User: What are the target and the starting design, and how do they sit together?

Reply: The target is the bacterial crossover junction endodeoxyribonuclease RuvC, and the binder is a nanobody.

Target sequence: MRVLGIDPGLRELGYAILEEGVNLLKANTIYTSSSVGRPERLRIIYQILDEEVELYKPELLCVERVFFHRNAKSAMEIGEVRGVVLLLCAQRGMRVLEISPLELKRALTNWGKASKKDIAEVLRRFFGLSLSTSHEYDAAALALCGFTAIKRNLYLDDRVSQR

Starting nanobody: QVQLQESGGGLVQAGGSLRLSCAASGTIISRNAVGWYRQAPGKERELVAGISSRGGTNYADSVKGRFTISRDNAKNTVYLQMNSLKPEDTAVYYCAVTDDPLYVLLGEADYWGQGTQVTVSS

Backbone model:
Amino acid sequence: MRVLGIDPGLRELGYAILEEGVNLLKANTIYTSSSVGRPERLRIIYQILDEEVELYKPELLCVERVFFHRNAKSAMEIGEVRGVVLLLCAQRGMRVLEISPLELKRALTNWGKASKKDIAEVLRRFFGLSLSTSHEYDAAALALCGFTAIKRNLYLDDRVSQR
Amino acid sequence: QVQLQESGGGLVQAGGSLRLSCAASGTIISRNAVGWYRQAPGKERELVAGISSRGGTNYADSVKGRFTISRDNAKNTVYLQMNSLKPEDTAVYYCAVTDDPLYVLLGEADYWGQGTQVTVSS
């Protein structure tokens, strides 16, 4: 089973594709410039991810469930990117698993009193993953949690994947 | 049937050392992730150290630099070397195994040992 994790963002989007738990097939960060119009930035994100999905054929998308209580502009931009990603998954017949922020934090920071910076350290030292950006580490963490959730029936919030 | 047997616990003075062992039967330790956990009276069980099937290690901040997890595949055994022990390290220590290394970090496992008492006197 191949799992695609995405840390959505309009300016910087991290993604990672894992196979059979912890085998990294691809990880990268998609950058779009604010000097490019928003529709075109979304199209670029869609096109790159569509090409990756065609090449690697992941069966499951994992994203963090969004809770809008911080920066409203950031929240709207993330929502737009998430909408594009969900559309892609529907067109490609992928299952979707949304992981709550609490479940993600518990899975990744339950190791003692680990902070967010410790996510990269855990992934590097324990899982053997060496990535370039924090967005890639966050995306890989989502993919690991998603794979574990399906395998172990943990932390399932399956609102979209039943389709 | 998987069985885990911890040994090596006991009473030790602060600053001392102990080596815990977790001998496994019915499973191959090198194909699994293994965690050492501890639970002090009235406290929640916490992960102390973990080792993945690929040999990657991770430690709780409270023990980093003092404790070392290791594996002997020939003996199908995982060790926890505990140095510079403090009274705060007093707990029952458990080993646990799972084929999912993230599960170790969540404090979940397929099989648990019975535990071994470590008591560090001041």
């Amino acid at each position: 089973m191949r799992v695609l994790g995405i840390d959505p963002g309009l300016r910087e989007l991290g993604y990672a594709i894992l196979e059979e738990g912890v085998n990294l097939l691809k990880a990268n960060t998609i950058y779009t410039s604010s000097s490019v119009g928003r529709p075109e930035r979304l199209r670029i994100i869609y096109q790159i991810l569509d090409e990756e999905v065609e090449l690697y054929k992941p069966e499951l998308l994992c994203v963090e469930r969004v809770f809008f209580h911080r920066n409203a502009k950031s929240a709207m931009e993330i929502g737009e990117v998430r909408g594009v990603v969900l559309l892609l998954c529907a067109q490609r017949g992928m299952r979707v698993l949304e992981i709550s922020p609490l479940e993600l934090k518990r899975a990744l920071t339950n190791w003692g009193k680990a902070s967010k910076k410790d996510i990269a350290e855990v992934l590097r030292r324990f899982f053997g993953l060496s990535l370039s950006t924090s967005h890639e580490y966050d995306a890989a963490a989502l993919a690991l949690c998603g794979f574990t959730a399906i395998k172990r029936n943990l932390y399932l919030d399956d609102r979209v994947s039943q389709r | 049937q998987v069985q885990l047997q911890e040994s090596g616990g006991g009473l030790v003075q602060a600053g001392g050392s102990l080596r815990l062992s977790c001998a496994a039967s019915g499973t191959i330790i090198s194909r699994n992730a293994v965690g050492w956990y501890r639970q002090a009276p009235g406290k929640e069980r916490e992960l102390v150290a973990g080792i993945s099937s690929r040999g990657g290690t991770n430690y709780a901040d409270s023990v980093k630099g003092r404790f070392t997890i290791s594996r002997d595949n020939a003996k199908n055994t995982v060790y926890l070397q505990m140095n510079s022990l403090k009274p705060e390290d007093t707990a029952v220590y458990y080993c646990a195994v799972t084929d999912d290394p993230l599960y170790v970090l969540l404090g979940e496992a397929d099989y648990w040992g019975q535990g071994t008492q470590v008591t560090v006197s001041s």

The starting design has no reliably predicted position on the target. Nothing here has been made or assayed, so all structures and binding effects are computed. Numbering runs sequentially along each chain, not by an antibody scheme.

User: How does the nanobody fare with S52Y+D110T?

Reply: It underperforms the starting design in silico. CDR2 gains a bulky ring and CDR3 loses a charge, but neither design docks reliably, so no contacts explain the drop. The start remains the incumbent, the best design so far.

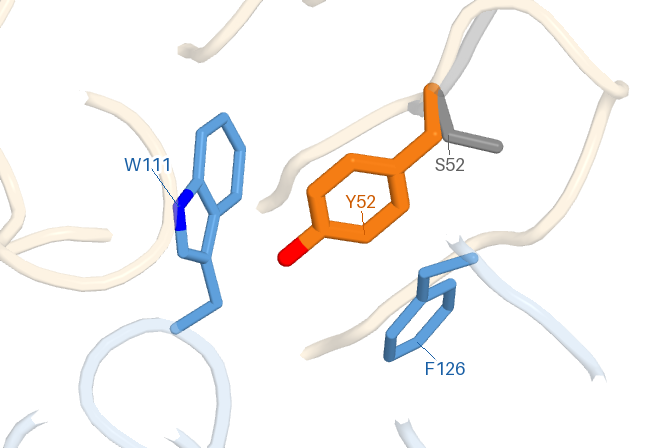
S52Y near target W111 and F126, with the old binder laid onto the new pose; old side chains are gray, new ones orange and target residues blue. Here and below, any dashes link polar atoms that lie close in one sampled model; the description keeps to bonds found in a majority of the models.

User: What about Y59K+D99Q+P101Y?

Reply: This variant underperforms in silico, and its placement is uncertain. Removing a proline could loosen CDR3, though that effect cannot be separated from the other mutations.

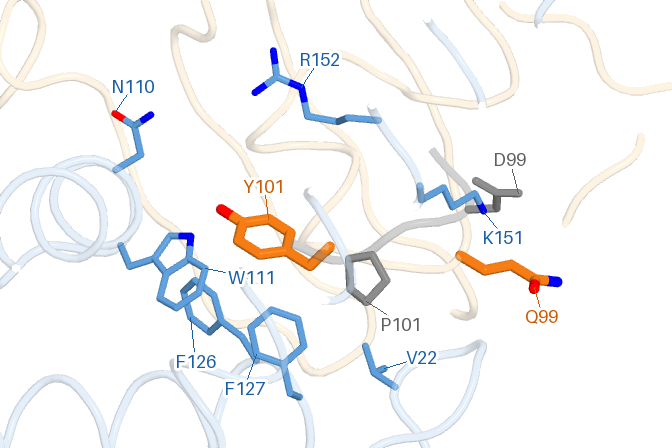
P101Y and D99Q, with target residues including V22, F126 and F127.

User: And G56Q+N58W, both in CDR2?

Reply: In silico, the pair underperforms. It replaces a flexible glycine and adds a large aromatic surface without producing a settled pose.

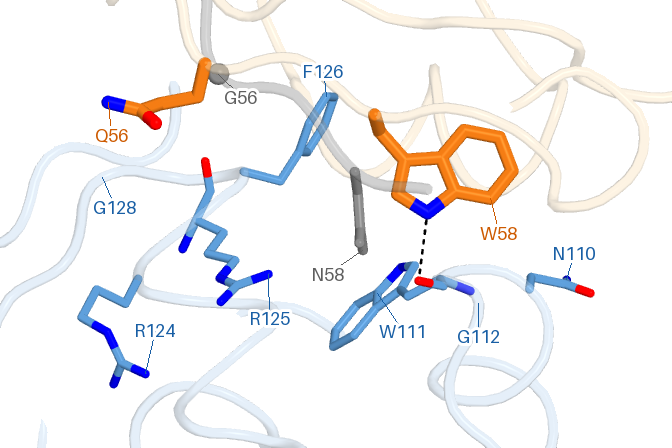
N58W and G56Q, with target residues including W111, R125 and F126.

User: What does S52D+L106R do?

Reply: It underperforms the incumbent in silico. CDR2 gains a negative charge and CDR3 a positive one, but there is no dependable interface on which to judge either.

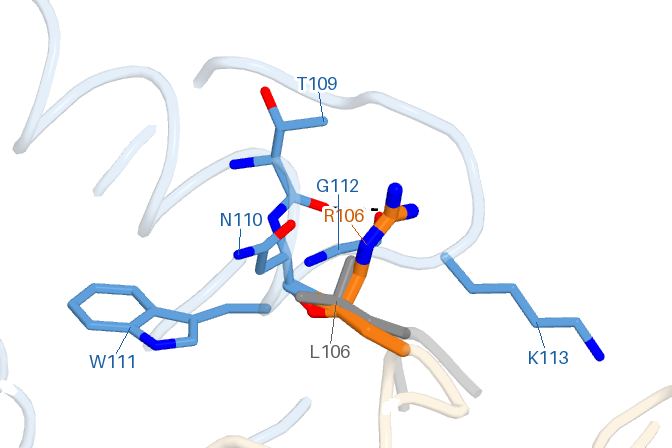
L106R near target N110, W111 and K113, with the old binder laid onto the new pose.

User: How about R54G+L105F?

Reply: The variant is about level with the incumbent in silico. Dropping a CDR2 arginine while making a CDR3 leucine aromatic leaves the pose unresolved, and neither mutation is kept.

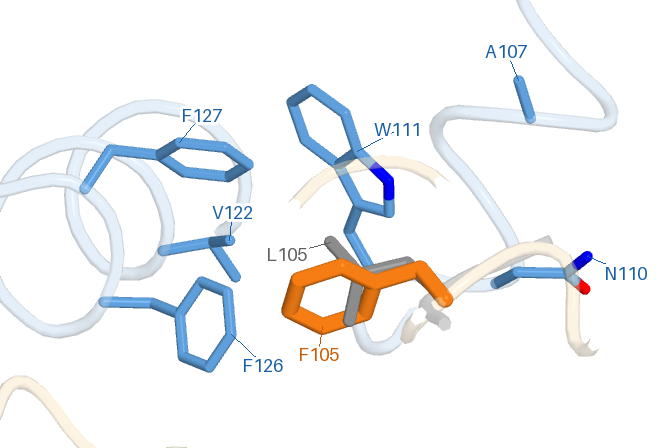
L105F, with target residues including W111, V122, F126 and F127.

User: What comes of S52L+L102I?

Reply: Together they underperform in silico. One makes CDR2 greasier and the other shifts a side-chain branch in CDR3, but the binder still finds no definite site.

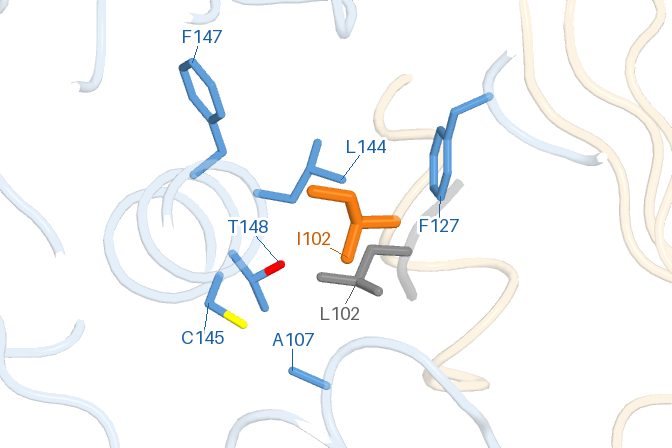
L102I, with target residues including F127, L144 and T148.

User: And T98Q+D100Y, in CDR3?

Reply: This pair underperforms in silico. Both side chains grow and a negative charge disappears; with docking uncertain, the cause stays open.

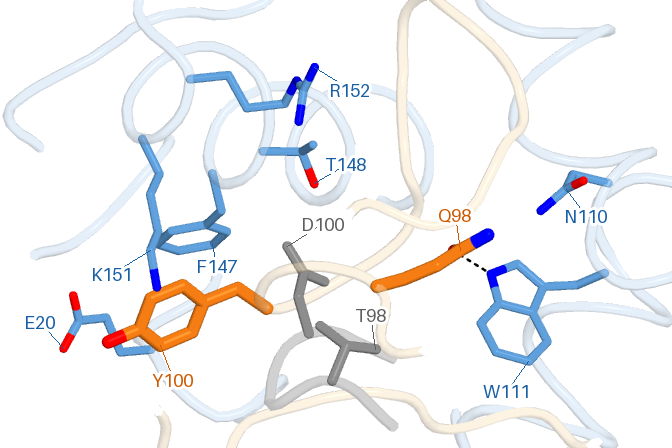
D100Y and T98Q, with target residues including F147, K151 and R152.

User: What happens with S52L+Y59K+L105Y?

Reply: The combination underperforms in silico. It yields no trustworthy pose, so no single mutation can be blamed.

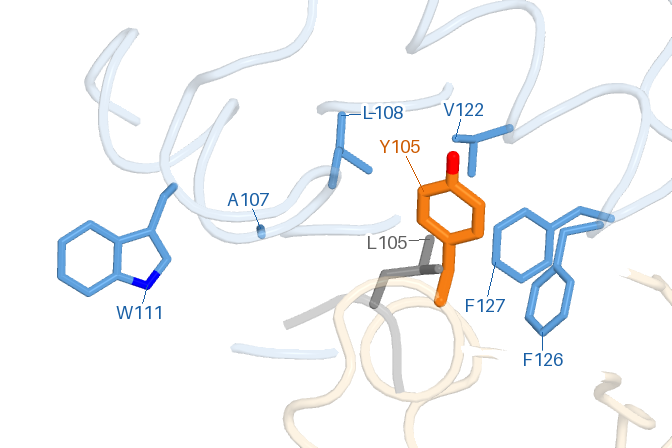
L105Y, with target residues including W111, V122, F126 and F127.

User: How does G56M+L102I compare?

Reply: Against the incumbent, it underperforms in silico. Methionine restricts the backbone more than glycine does, but there are no reliable contacts to show whether that matters.

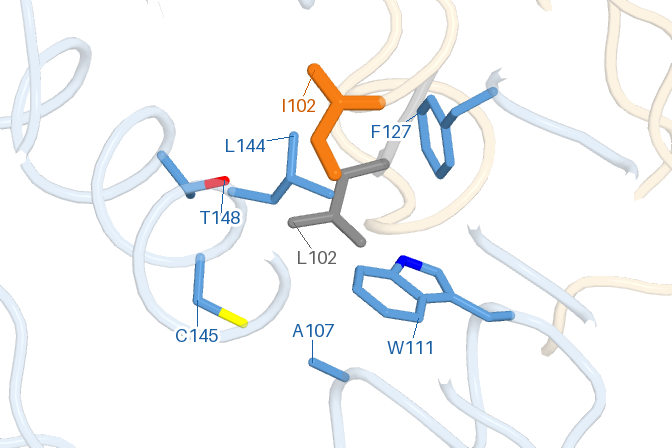
L102I, with target residues including W111, F127 and L144.

User: What about Y103K+L105I+D110N?

Reply: It underperforms in silico. CDR3 becomes more positive and loses an aromatic ring, while its placement stays unclear. The starting design is still the incumbent.

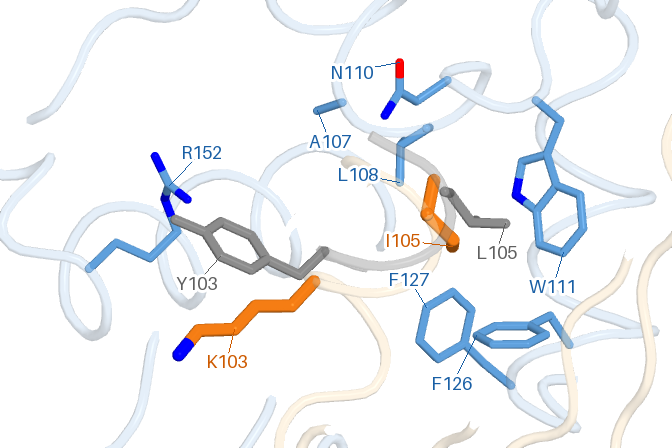
L105I and Y103K, with target residues including W111, F126 and R152.

User: And R54K+N58L?

Reply: This variant outperforms the start in silico, and a credible pose appears. In CDR2, binder L58 rests against target F126, while binder K54 only grazes target V22 and N23. Replacing polar asparagine with leucine plausibly suits the phenylalanine's nonpolar face, although the mutations are not separated. Both carry forward in the new incumbent.

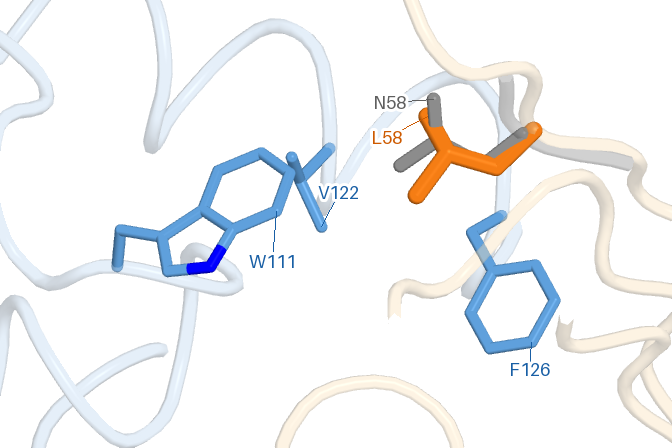
N58L, with target W111, V122 and F126.

User: What does L58Y+E108Q do from there?

Reply: It outperforms that design in silico and becomes the incumbent. Where binder L58 met target F126, Y58 also reaches target W111, suggesting that the broader ring covers more of this aromatic patch. Binder position 108 in CDR3 has no stable contact as glutamate or glutamine. The contacts therefore point toward Y58 without isolating it.

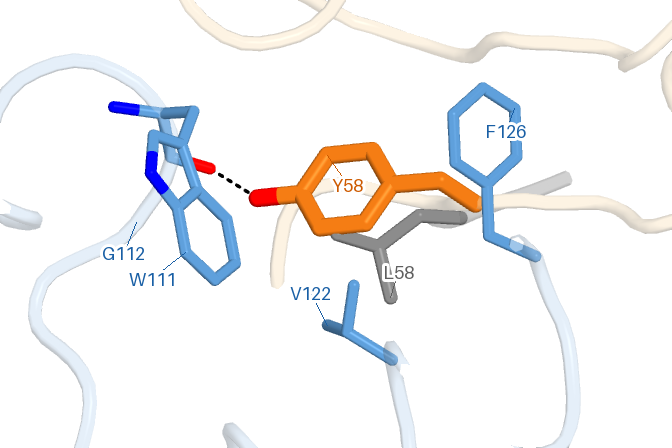
L58Y, with target W111, G112, V122 and F126.

User: How about T57F+D100S?

Reply: In silico this underperforms, so the incumbent stays. Binder position 57 keeps its backbone-to-backbone hydrogen bond with target R125. Binder D100 brushed target K151, whereas S100 brushes target V22, and binder L106 gains contact with target T148. Losing an acid near a lysine may cost some attraction, but such faint contacts make a weak explanation.

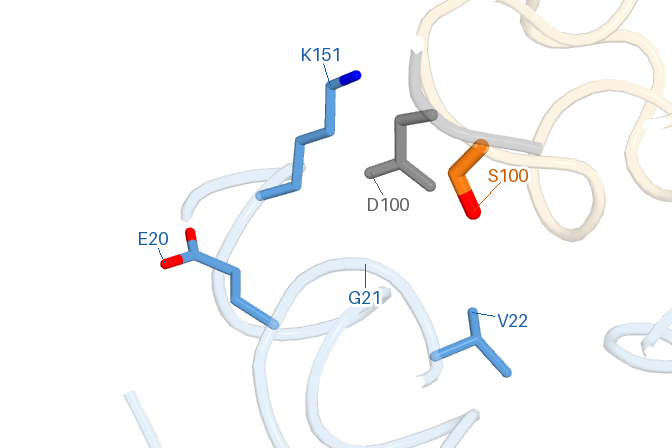
D100S, with target E20, G21, V22 and K151.

User: And K54Y+G56R+L102M?

Reply: The variant underperforms by a wide margin in silico, and the defined pose is lost. In the incumbent, binder K54 skims target N23, G56 lightly touches target R125 and F126, and L102 lies against target F127. An arginine at 56 might crowd that spot or repel R125, and methionine might fit F127 less snugly, but any of the mutations could be responsible. None is kept.

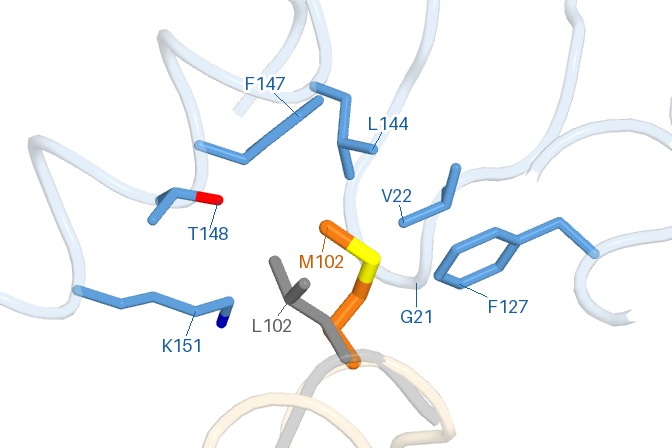
L102M near target F127, L144 and F147, with the variant laid onto the earlier design's pose.

User: What about T98S+L105Y+Q108E?

Reply: This one outperforms the incumbent in silico and replaces it. Binder L105 touched target F126 and F127; Y105 keeps both and extends to W111 and V122, apparently filling more of the hydrophobic patch. Restored binder E108 now lies against target K151 and forms a salt bridge with R152, where Q108 had no lasting contact. Binder D100 also settles against target G21 and hydrogen-bonds to its backbone. Position 98 has no steady partner before or after.

Credit belongs to the set. L105Y also appeared in a variant that underperformed, and E108 previously lacked a stable partner, so their value probably depends on the surrounding residues.

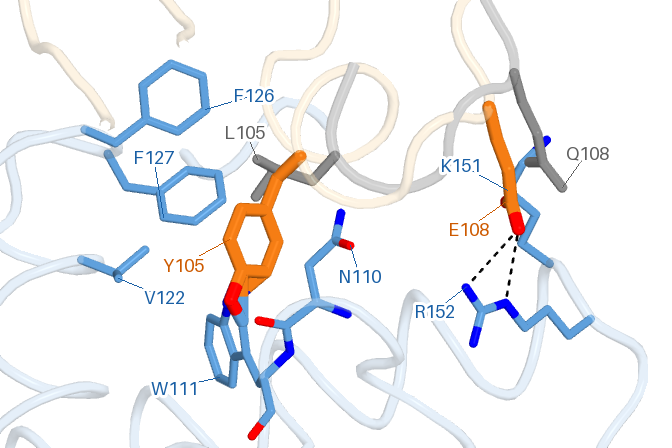
L105Y and Q108E, with target residues including W111, F126, F127, K151 and R152.

User: How does T57F+Y59E fare?

Reply: It roughly matches the incumbent in silico and is not adopted. Binder F57 retains the backbone pairing with target R125 but loses T57's additional hydrogen bond to it, as fits the removal of a hydroxyl. Position 59 has no steady contact either way, while binder Y58 picks up target K113. The loss and gain may offset each other.

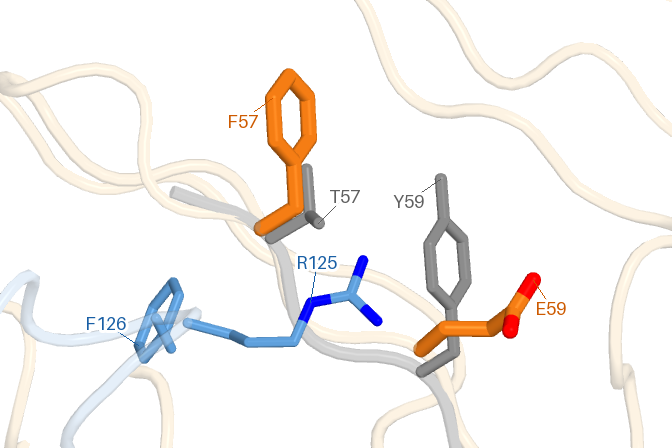
T57F and Y59E, with target R125 and F126.

User: Which design is best overall?

Reply: The incumbent produced by T98S+L105Y+Q108E. It differs from the start by R54K+N58Y+T98S+L105Y, outperforms it by a large margin in silico, and has a confidently predicted interface.

Final nanobody: QVQLQESGGGLVQAGGSLRLSCAASGTIISRNAVGWYRQAPGKERELVAGISSKGGTYYADSVKGRFTISRDNAKNTVYLQMNSLKPEDTAVYYCAVSDDPLYVYLGEADYWGQGTQVTVSS

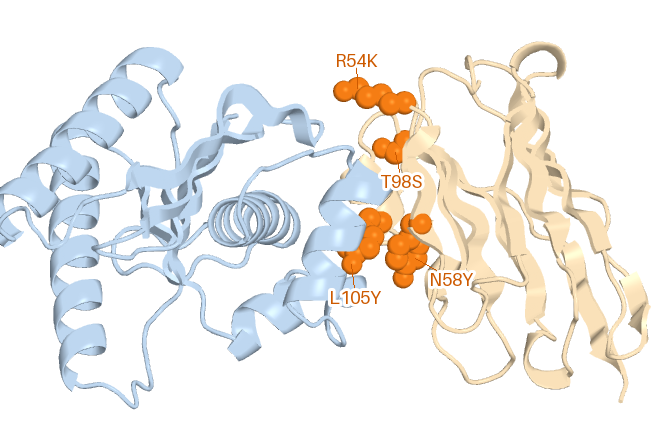
The whole final complex, with the target pale blue, the binder pale orange and side chains that differ from the start as orange spheres.

User: What does this target want from a binder?

Reply: The predictions favor aromatic and nonpolar cover for its helical patch of W111, V122, F126 and F127. In the final design, binder Y105 spans that patch, Y58 meets V122 and F126, and S52 and V104 also touch F126. Binder P101 lies against target V22, F126 and F127, L102 against F127 and L144, and L106 against T148.

Around that core, they favor matched polar partners: an acid at binder 108 for target R152, a hydrogen-bonding D100 for the backbone of target G21, and backbone pairing between binder 57 and target R125, which tolerates threonine or phenylalanine. Binder Y103 and E108 both lie against target K151.

The clearest thing to avoid is K54Y+G56R+L102M, which loses the modelled pose. Every variant replacing binder S52, G56, D100 or L102 underperforms in silico, though always with other mutations and mostly before a pose emerges. The predictions thus lean toward keeping 52 and 56 small, 100 acidic and 102 a leucine.